The starting design was a 73-residue minibinder directed at a SnoaL-like domain-containing protein from Ectothiorhodospiraceae. All structures and binding effects described here were computed, not measured.

Target sequence: MCYLLSKLPAAKRLTSRKSQPDGALMKHTEQFLREFNEAWAREDAAAILAAVTDDIRFRMANEAGVGSKEDFAKVLNDMQGSGNTFELAIDRVIVGDGQAAVNGEMRMTDTSGQKKIYAFCDIYTLRGDKISEMMAYVMEKAAS

Starting binder: MSRSERRRRRRVRRIMRRNEGRIRRVQGSLTPEQRERFLRFLDSLRENPTENAEGVLLLILRLFDFFFRGSSS

Here is the predicted structure of the unmutated complex.
């Protein structure tokens, strides 16, 4: 018994019905993420916390992290006042549909004037106007 | 103290023991004032553990190392 099972190729239906980020939305998202990263350089926990969802998932690569704004706030509020100076240089902001990436360098100067440079790449998931997930990859650059 | 609170506190102690080397390394890189703040945070986590104490501990270890690092040798 041989059935000719007609496997219709999946119709290539390009529906352009999904709303795509336009130039104004991408600029808004890019500006939001630039401001968010500047808040880290200022050690501004209030601004950081205002930018995330109540169920924010924040972790640094390869480690367990926090899964609520409440836990994130406990960590950030205890860490303010380092005395160090941070200078941010963003290389790229890449914005997709509900996701984004930012990479760059953070330059730290401690209270004795010694300097360290960190390279970073952060991956974001966005929900509404806020960050719902963030994965940070941070690496101290060699040489000095 | 309830049974669930005792269980959470035992979990925190286990997590801190697992991370003892990192805790000592961070502690040793801090000024006395910073070390006192760090130790107070660890005591708070022991006394009032969250459900995600490991995530909180690991994140604070990273952020103390990043933001409170003293001059490098």
């Amino acid at each position: 018994m041989c059935y000719l099972l007609s496997k219709l190729p999946a119709a290539k239906r390009l529906t352009s019905r999904k709303s795509q980020p336009d130039g104004a939305l991408m600029k808004h998202t890019e500006q939001f993420l630039r401001e968010f990263n500047e808040a880290w350089a200022r050690e501004d926990a209030a601004a950081i916390l205002a930018a995330v969802t109540d169920d924010i998932r924040f972790r640094m690569a390869n480690e367990a992290g926090v899964g609520s704004k409440e836990d994130f706030a406990k960590v950030l509020n205890d860490m303010q006042g380092s005395g160090n100076t941070f200078e941010l240089a963003i290389d790229r902001v890449i914005v997709g549909d509900g996701q984004a990436a930012v990479n760059g360098e953070m330059r730290m100067t401690d209270t004795s004037g010694q300097k360290k440079i960190y390279a970073f790449c952060d991956i974001y998931t966005l929900r509404g106007d806020k960050i719902s997930e963030m994965m940070a990859y941070v690496m101290e650059k060699a040489a000095s | 103290m309830s049974r669930s609170e005792r269980r959470r506190r035992r979990r925190v102690r286990r997590i801190m023991r697992r991370n003892e080397g990192r805790i000592r390394r961070v502690q040793g890189s801090l000024t006395p004032e910073q070390r006192e703040r760090f130790l107070r945070f660890l005591d708070s986590l022991r006394e009032n553990p969250t459900e995600n104490a490991e995530g909180v501990l690991l994140l604070i270890l990273r952020l103390f190392d990043f933001f409170f690092r003293g001059s490098s040798s």

The binder's third helix supplied most of the interface. Its Leu59, Ile60, Leu63, Phe64, Phe66, Phe67 and Phe68 covered a largely hydrophobic target surface that included Trp40, Phe58, Met60, Val75, Met79, Phe86 and Tyr118. Helix 2 lay alongside, touching target Lys74, Asp78 and Gln80. Binder Arg22 and Arg62 formed salt bridges with target Glu63, and binder Arg69 with target Glu140.

## Variant 1: Phe66→Ile

Phe66, in helix 3, rested against target Tyr118. With isoleucine there, the modelled interface improved greatly, and the substitution was carried forward. Ile66 kept that contact, added a backbone hydrogen bond to Tyr118 and reached target Met60 and Val138. The compact, branched side chain probably fitted this hydrophobic patch better than a flat ring.

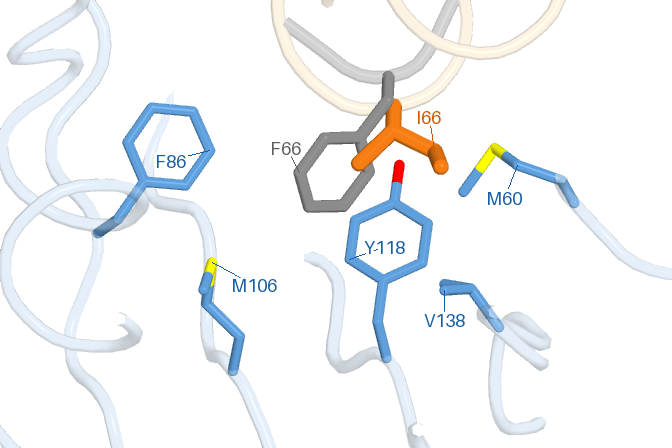
Phe66→Ile, with the old side chain in gray, the new one in orange and target residues, including Met60, Tyr118 and Val138, in blue. Dashes in these pictures mark polar contacts in a single prediction; only those that persist from model to model count as bonds in the text.

## Variant 2: Leu59→Ile

Leu59 of helix 3 sat among target Phe58, Met60, Val66, Phe72 and Val75. Its isomer caused a large deterioration of the modelled interface and was discarded. Ile59 gained target Gly65 but lost Met60 and Phe72, while binder Leu63 and Phe67 left target Trp40. Branching nearer the backbone may have changed how the helix was seated.

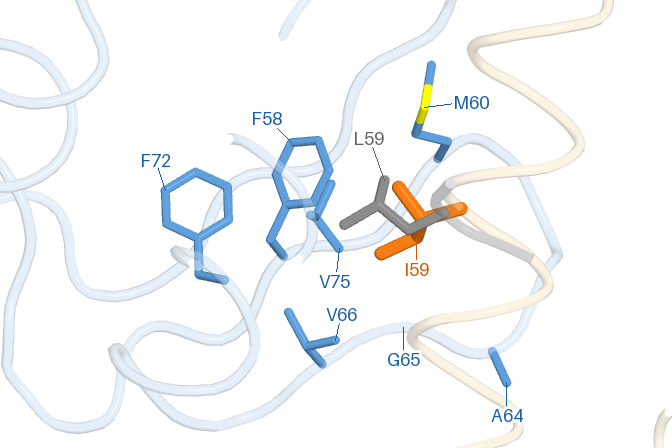
Leu59→Ile among target Phe58, Met60, Val66, Phe72 and Val75.

## Variant 3: Leu59→Ala + Arg62→Ser + Gly70→Ser

Leu59 filled the pocket around target Phe58, and Arg62 touched target Met60 and hydrogen-bonded to the Val138 backbone. Gly70, in the binder's tail, made a backbone hydrogen bond to target Lys116. The modelled interface deteriorated sharply, leaving no reliable placement for the binder. An underfilled pocket was a plausible cause, although the three effects could not be separated.

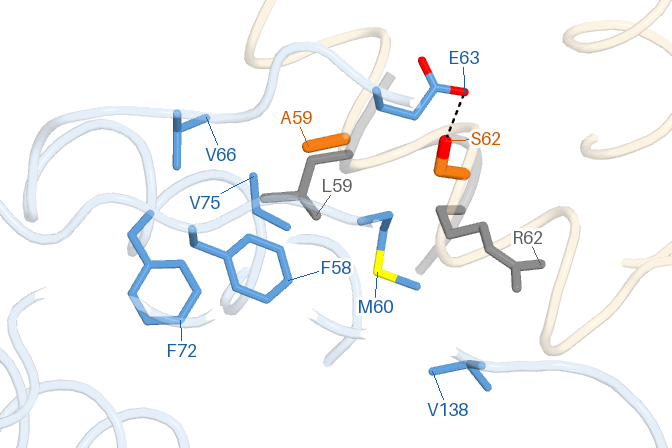
Leu59→Ala and Arg62→Ser with target Phe58, Met60, Glu63 and Val138.

## Variant 4: Gly55→Tyr + Arg62→Tyr + Phe68→Leu

Along helix 3, Gly55 grazed the target's Ala64–Val66 loop, Arg62 contacted target Met60 and Val138, and Phe68 lay on target Met79, Gly81 and Ser82. Together the substitutions made the modelled interface far worse, and no dependable complex emerged. Tyrosine may have crowded the loop, but it was not tested alone.

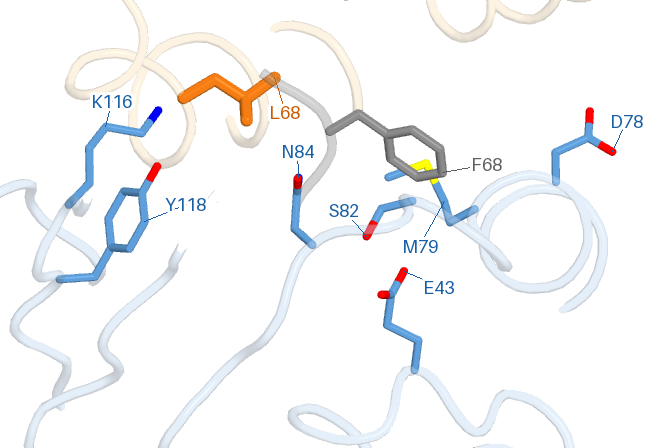
Phe68→Leu, superimposed on the earlier design's pose, near target Met79, Ser82 and Asn84.

## Variant 5: Phe67→Arg

Phe67, late in helix 3, leaned on target Trp40 and Phe86 and made a backbone hydrogen bond to Asn84. The modelled interface deteriorated severely with arginine, and the binder's position became uncertain. A charged group was probably a poor replacement for a ring among these aromatic residues.

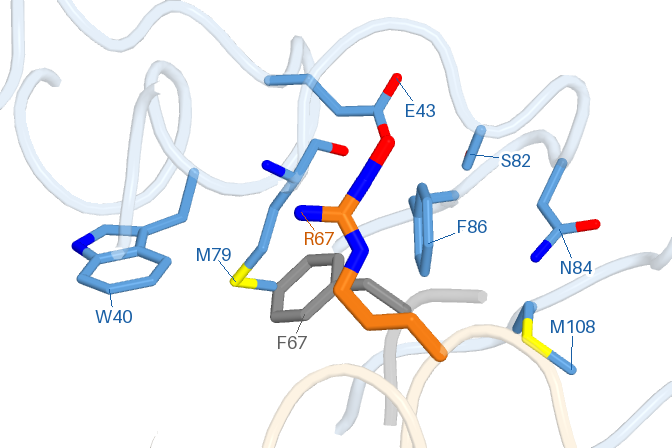
Phe67→Arg beside target Trp40, Asn84 and Phe86.

## Variant 6: Phe68→Glu

Phe68 covered target Met79, Gly81 and Ser82 at the end of helix 3. The modelled interface deteriorated. Glu68 only brushed target Met79, Ser82 and Asn84, and new hydrogen bonds from binder Ser44 and Thr50 did not compensate. The surface around Met79 appeared to prefer a nonpolar partner.

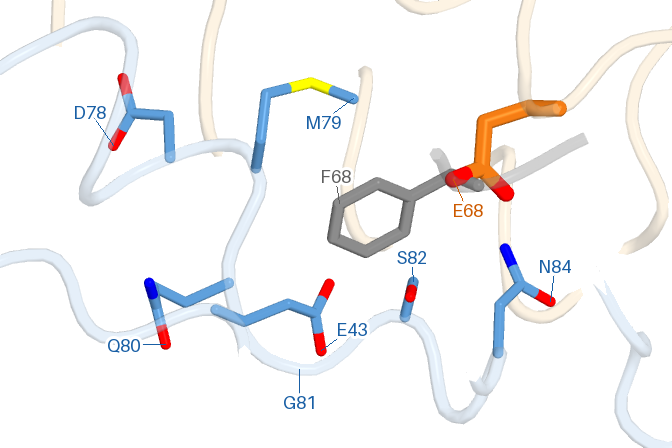
Phe68→Glu near target Met79, Gly81 and Ser82.

## Variant 7: Phe67→Met

Methionine replaced the ring that met target Trp40 and Phe86. A large deterioration of the modelled interface followed. Met67 touched target Met79, Phe86 and Met108, but neither it nor binder Leu63 reached Trp40. Hydrophobicity alone seemed insufficient here without the ring's size and shape.

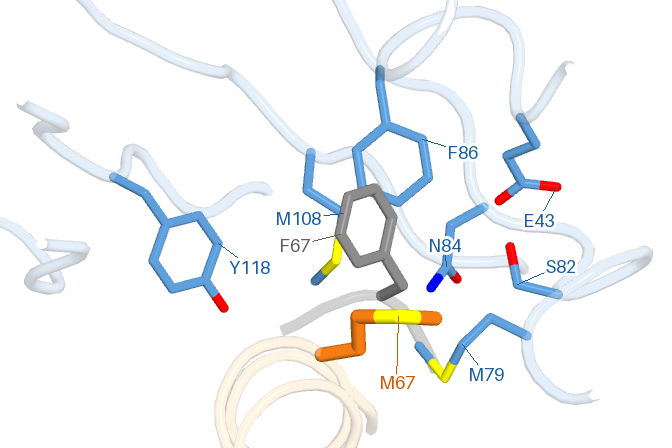
Phe67→Met with target Met79, Phe86 and Met108.

## Variant 8: Thr50→Tyr + Gly55→Ser + Phe68→Leu

Thr50, in the loop before helix 3, lightly touched target Asp71 and Lys74; Gly55 skimmed the target's Ala64–Val66 loop, and Phe68 lay over its Met79. The modelled interface deteriorated greatly. Tyr50 settled against Lys74 and Ser55 stayed marginal, while Leu68 had no lasting contact and binder Arg22 lost its salt bridge. These losses may have contributed, but no single substitution could be blamed.

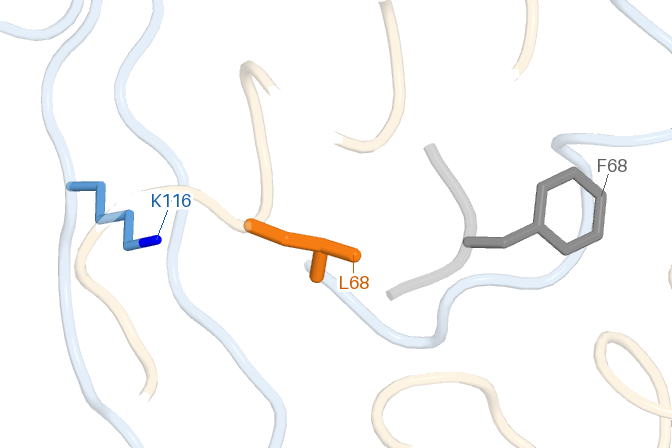
Phe68→Leu near target Lys116, with the old binder superimposed on the new pose.

## Variant 9: Glu54→Asp

Glu54, early in helix 3, made only glancing contact with target Ala64. Shortening it caused the modelled interface to deteriorate. Asp54 had no persistent target contact, a change too small to explain the result. Aspartate's lower helix propensity may have mattered.

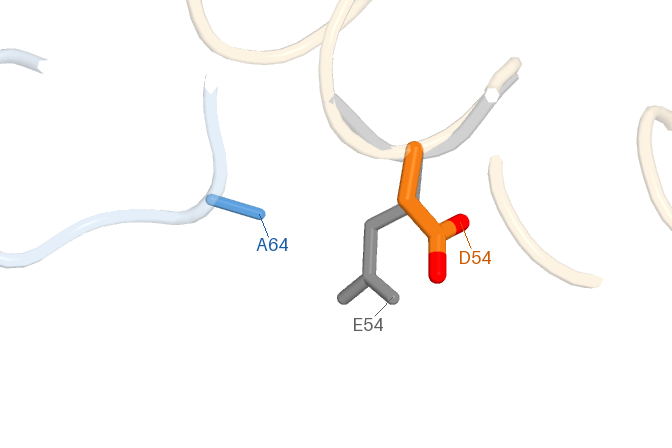
Glu54→Asp beside target Ala64.

## Variant 10: Arg22→Lys + Gly55→Ala + Ile66→Val

Arg22 of helix 1 paired with target Glu63, Gly55 bordered target Gly65, and Ile66 contacted target Met60, Tyr118 and Val138. The modelled interface became much worse, with no well-defined binding position. A weaker salt bridge, crowding at position 55 or reduced packing at position 66 could each have contributed.

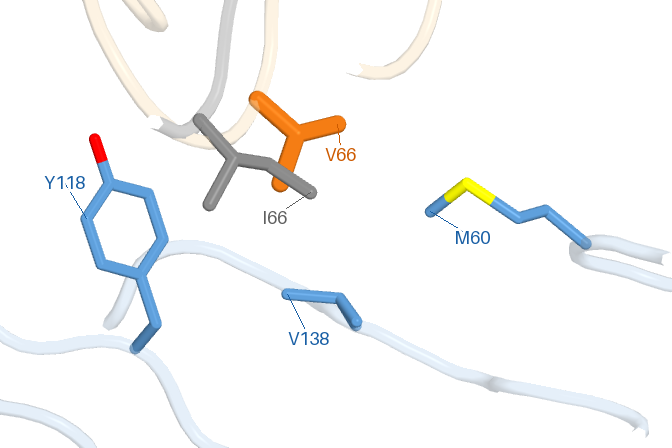
Ile66→Val with target Met60, Tyr118 and Val138.

## Variant 11: Arg69→Gly

Arg69, just beyond helix 3, formed a salt bridge with target Glu140 and a backbone hydrogen bond to the like-charged target Lys116. The modelled interface was essentially unchanged, and the substitution was not kept. Gly69 merely grazed target Met108 and Lys116, while helix 2 gained hydrogen bonds to the target backbone. These bonds and relief of charge repulsion may have offset the lost interactions.

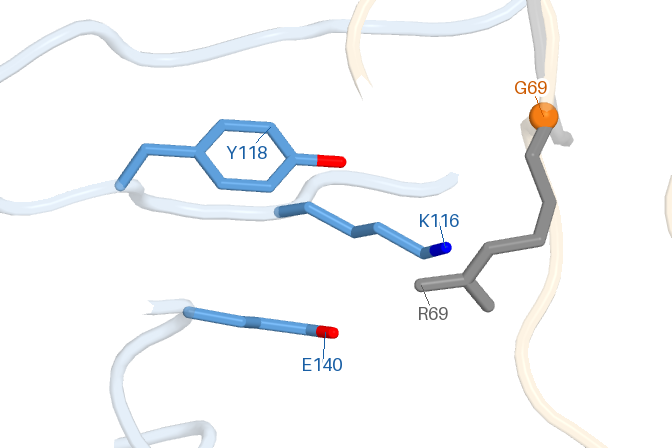
Arg69→Gly near target Lys116, Tyr118 and Glu140.

## Variant 12: Phe41→Ser + Arg62→Leu + Ile66→Phe

Phe41 of helix 2 rested on target Val75 and Asp78, while Arg62 and Ile66 shared target Met60 and Val138. The modelled interface deteriorated markedly. Ser41 hydrogen-bonded to Asp78 and Leu62 retained Met60, but Phe66 reached only target Tyr118, and binder Arg22 lost its salt bridge. Reversing variant 1 probably accounted for part of the decline.

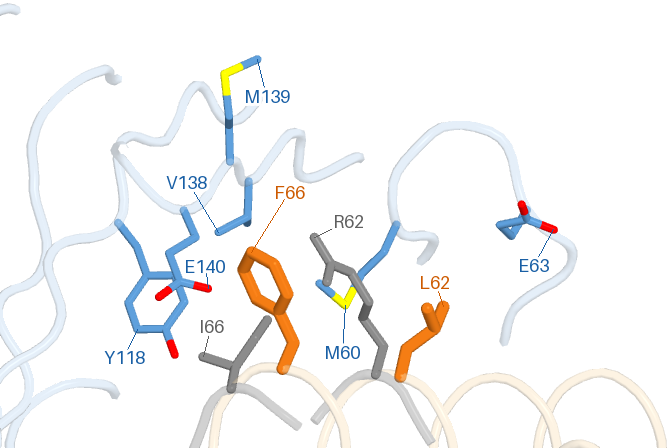
Ile66→Phe and Arg62→Leu with target Met60, Glu63, Tyr118 and Val138.

## Variant 13: Gly55→Val

Gly55 lay just within reach of target Ala64, Gly65 and Val66. Valine alone produced a severe deterioration of the modelled interface, and the binder could not be placed reliably. The helix probably passed too close to this loop to accommodate a side chain, consistent with the combinations containing tyrosine, serine or alanine here.

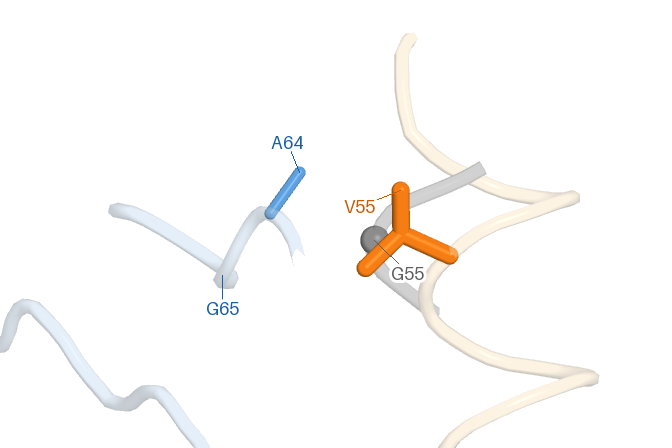
Gly55→Val beside target Ala64 and Gly65.

## Variant 14: Gln34→Asn

Gln34, in helix 2, made faint contact with target Ser82 and Asn84. The modelled interface improved, and this variant, carrying Asn34 and Ile66, became the best design so far. Asn34 hydrogen-bonded to the Ser82 backbone, and binder Arg37 and Arg69 gained hydrogen bonds to target Gly81 and Asn84, respectively, although binder Leu59 left target Phe72. The shorter amide seemed better placed to engage this target loop.

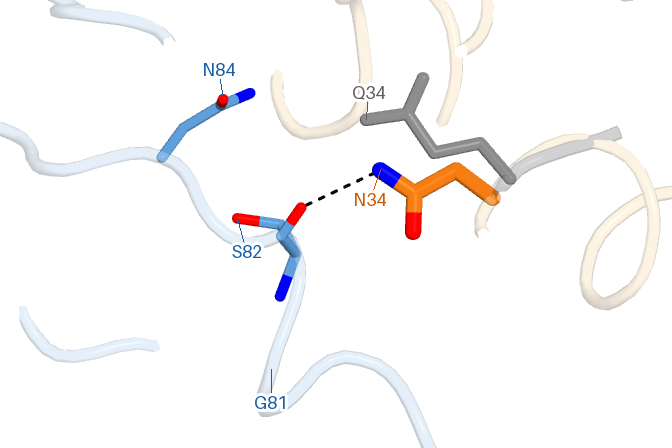
Gln34→Asn with target Gly81, Ser82 and Asn84.

## Variant 15: Arg62→Ser

In the best design so far, Arg62 lay against target Met60 and formed a salt bridge with Glu63. With serine, the modelled interface deteriorated. Ser62 hydrogen-bonded to Glu63 but no longer touched Met60, suggesting that arginine's charge and long aliphatic stem were both useful.

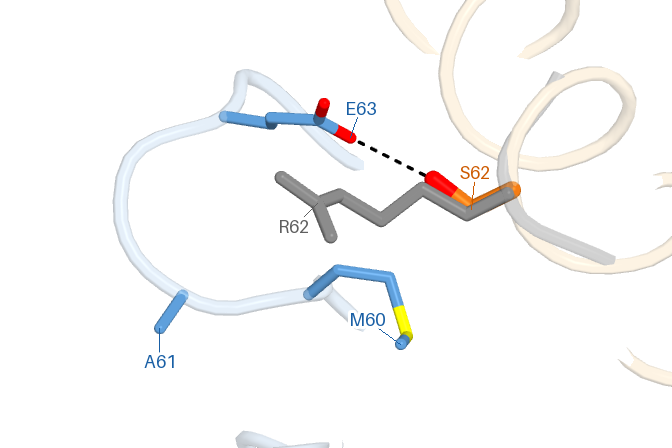
Arg62→Ser beside target Met60 and Glu63.

## Variant 16: Phe41→Tyr + Phe67→Asn + Arg69→Gln

Phe41 touched target Asp78; Phe67 sat among target Trp40, Met79, Phe86 and Met106; and Arg69 contacted target Asn84, Lys116 and Glu140. The modelled interface deteriorated steeply and yielded no trustworthy arrangement. Earlier single substitutions made loss of the Phe67 ring the likeliest cause, though this variant did not isolate it.

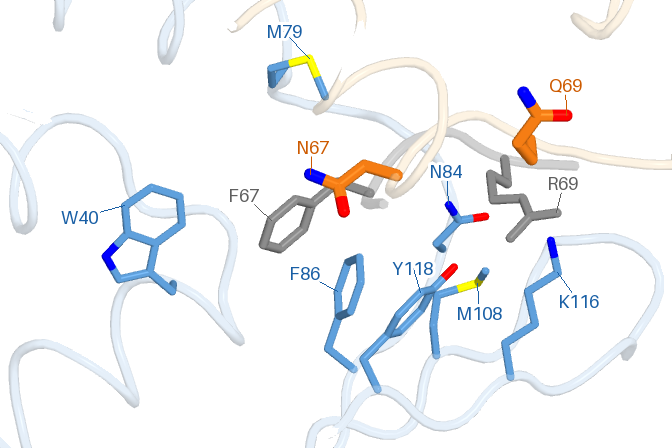
Phe67→Asn and Arg69→Gln with target Trp40, Met79, Phe86 and Lys116.

## Variant 17: Leu63→Asp

Leu63, midway along helix 3, contacted target Trp40, Met60 and Met79. Aspartate left the modelled interface far worse and the binding position unresolved. Burying a carboxylate among these nonpolar side chains would be expected to carry a heavy desolvation cost.

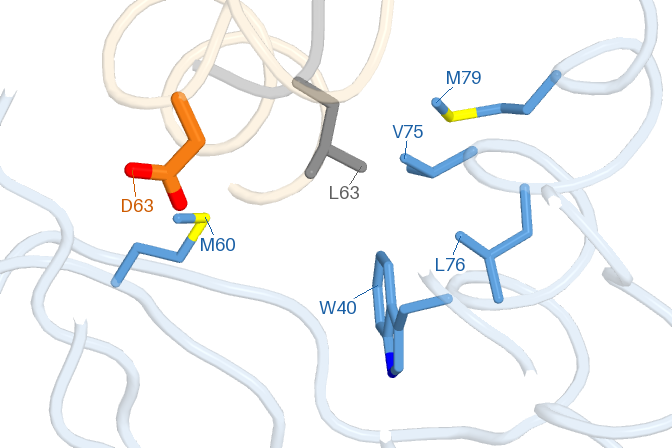
Leu63→Asp, superimposed on the earlier design's pose, among target Trp40, Met60 and Met79.

## Variant 18: Phe67→Met

Methionine again replaced the ring touching target Trp40, Met79, Phe86 and Met106, now with binder Asn34 present. The modelled interface deteriorated greatly. The binder shifted, Met67 contacted target Tyr118 instead, and binder Asn34 and Arg37 lost their hydrogen bonds to the target's Gln80–Ser82 backbone. The ring apparently helped hold the whole binder in position.

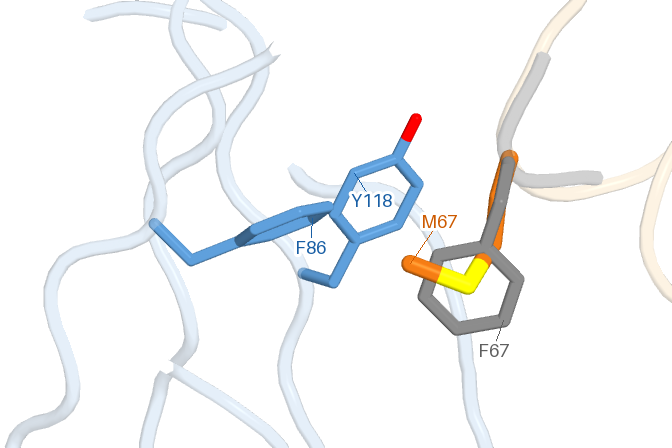
Phe67→Met near target Phe86 and Tyr118, with the old binder superimposed on the new pose.

## Variant 19: Ile60→Gly + Phe68→Met + Gly70→Ser

In helix 3, Ile60 touched target Val75 and Phe68 lay on target Met79 and Ser82; in the tail, Gly70 brushed target Asp110. The modelled interface improved, and all three substitutions were retained. Met68 kept the ring's partners, whereas Gly60 and Ser70 only grazed Val75 and Asp110, respectively. Binder Phe41 gained packing against target Lys74 and Val75, and binder Asn34 against Ser82. Reduced bulk may have let helix 2 settle closer, but the individual contributions remained unknown.

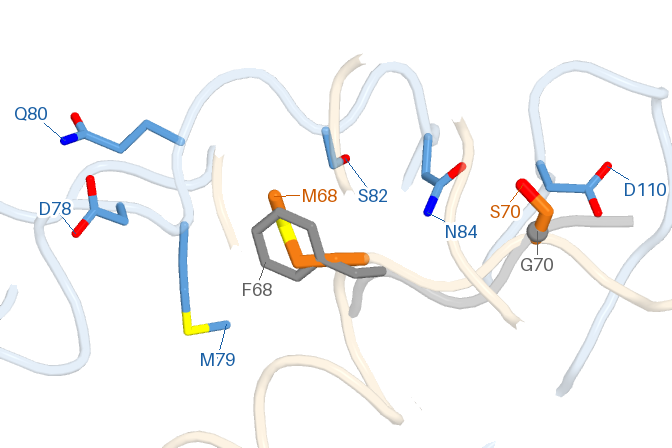
Phe68→Met and Gly70→Ser with target Met79, Ser82 and Asp110.

## The final design

Variant 19 was the best overall. It carried Gln34→Asn + Ile60→Gly + Phe66→Ile + Phe68→Met + Gly70→Ser, and its confidently modelled interface was greatly improved over the start.

Final binder: MSRSERRRRRRVRRIMRRNEGRIRRVQGSLTPENRERFLRFLDSLRENPTENAEGVLLLGLRLFDIFMRSSSS

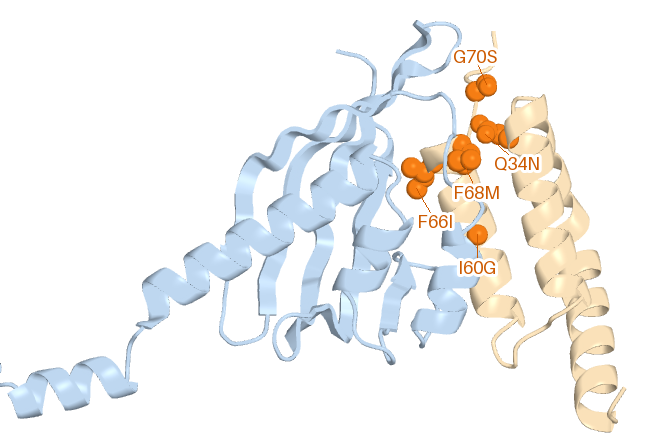
The final complex, with the target in pale blue, the binder in pale orange and side chains that differ from the start as orange spheres.

## What this target wants from a binder

The predictions favored a helix with precisely shaped hydrophobic side chains: leucine at binder position 59 against target Phe58 and Val75, leucine at 63 against target Trp40 and Met79, isoleucine at 66 against target Met60, Tyr118 and Val138, and phenylalanine at 67 against target Trp40 and Phe86. Methionine or phenylalanine served at 68. Around this core, they favored glycine at 55, glutamate over aspartate at 54, arginine at 62 facing target Glu63, and asparagine at 34 bonding to the target's Ser82 backbone. Binder Arg69 appeared dispensable, as did Ile60 in the one combination tested.

The predictions argued against charge at binder positions 63, 67 and 68, any added bulk at 55, and even seemingly conservative exchanges of Leu59 or Phe67.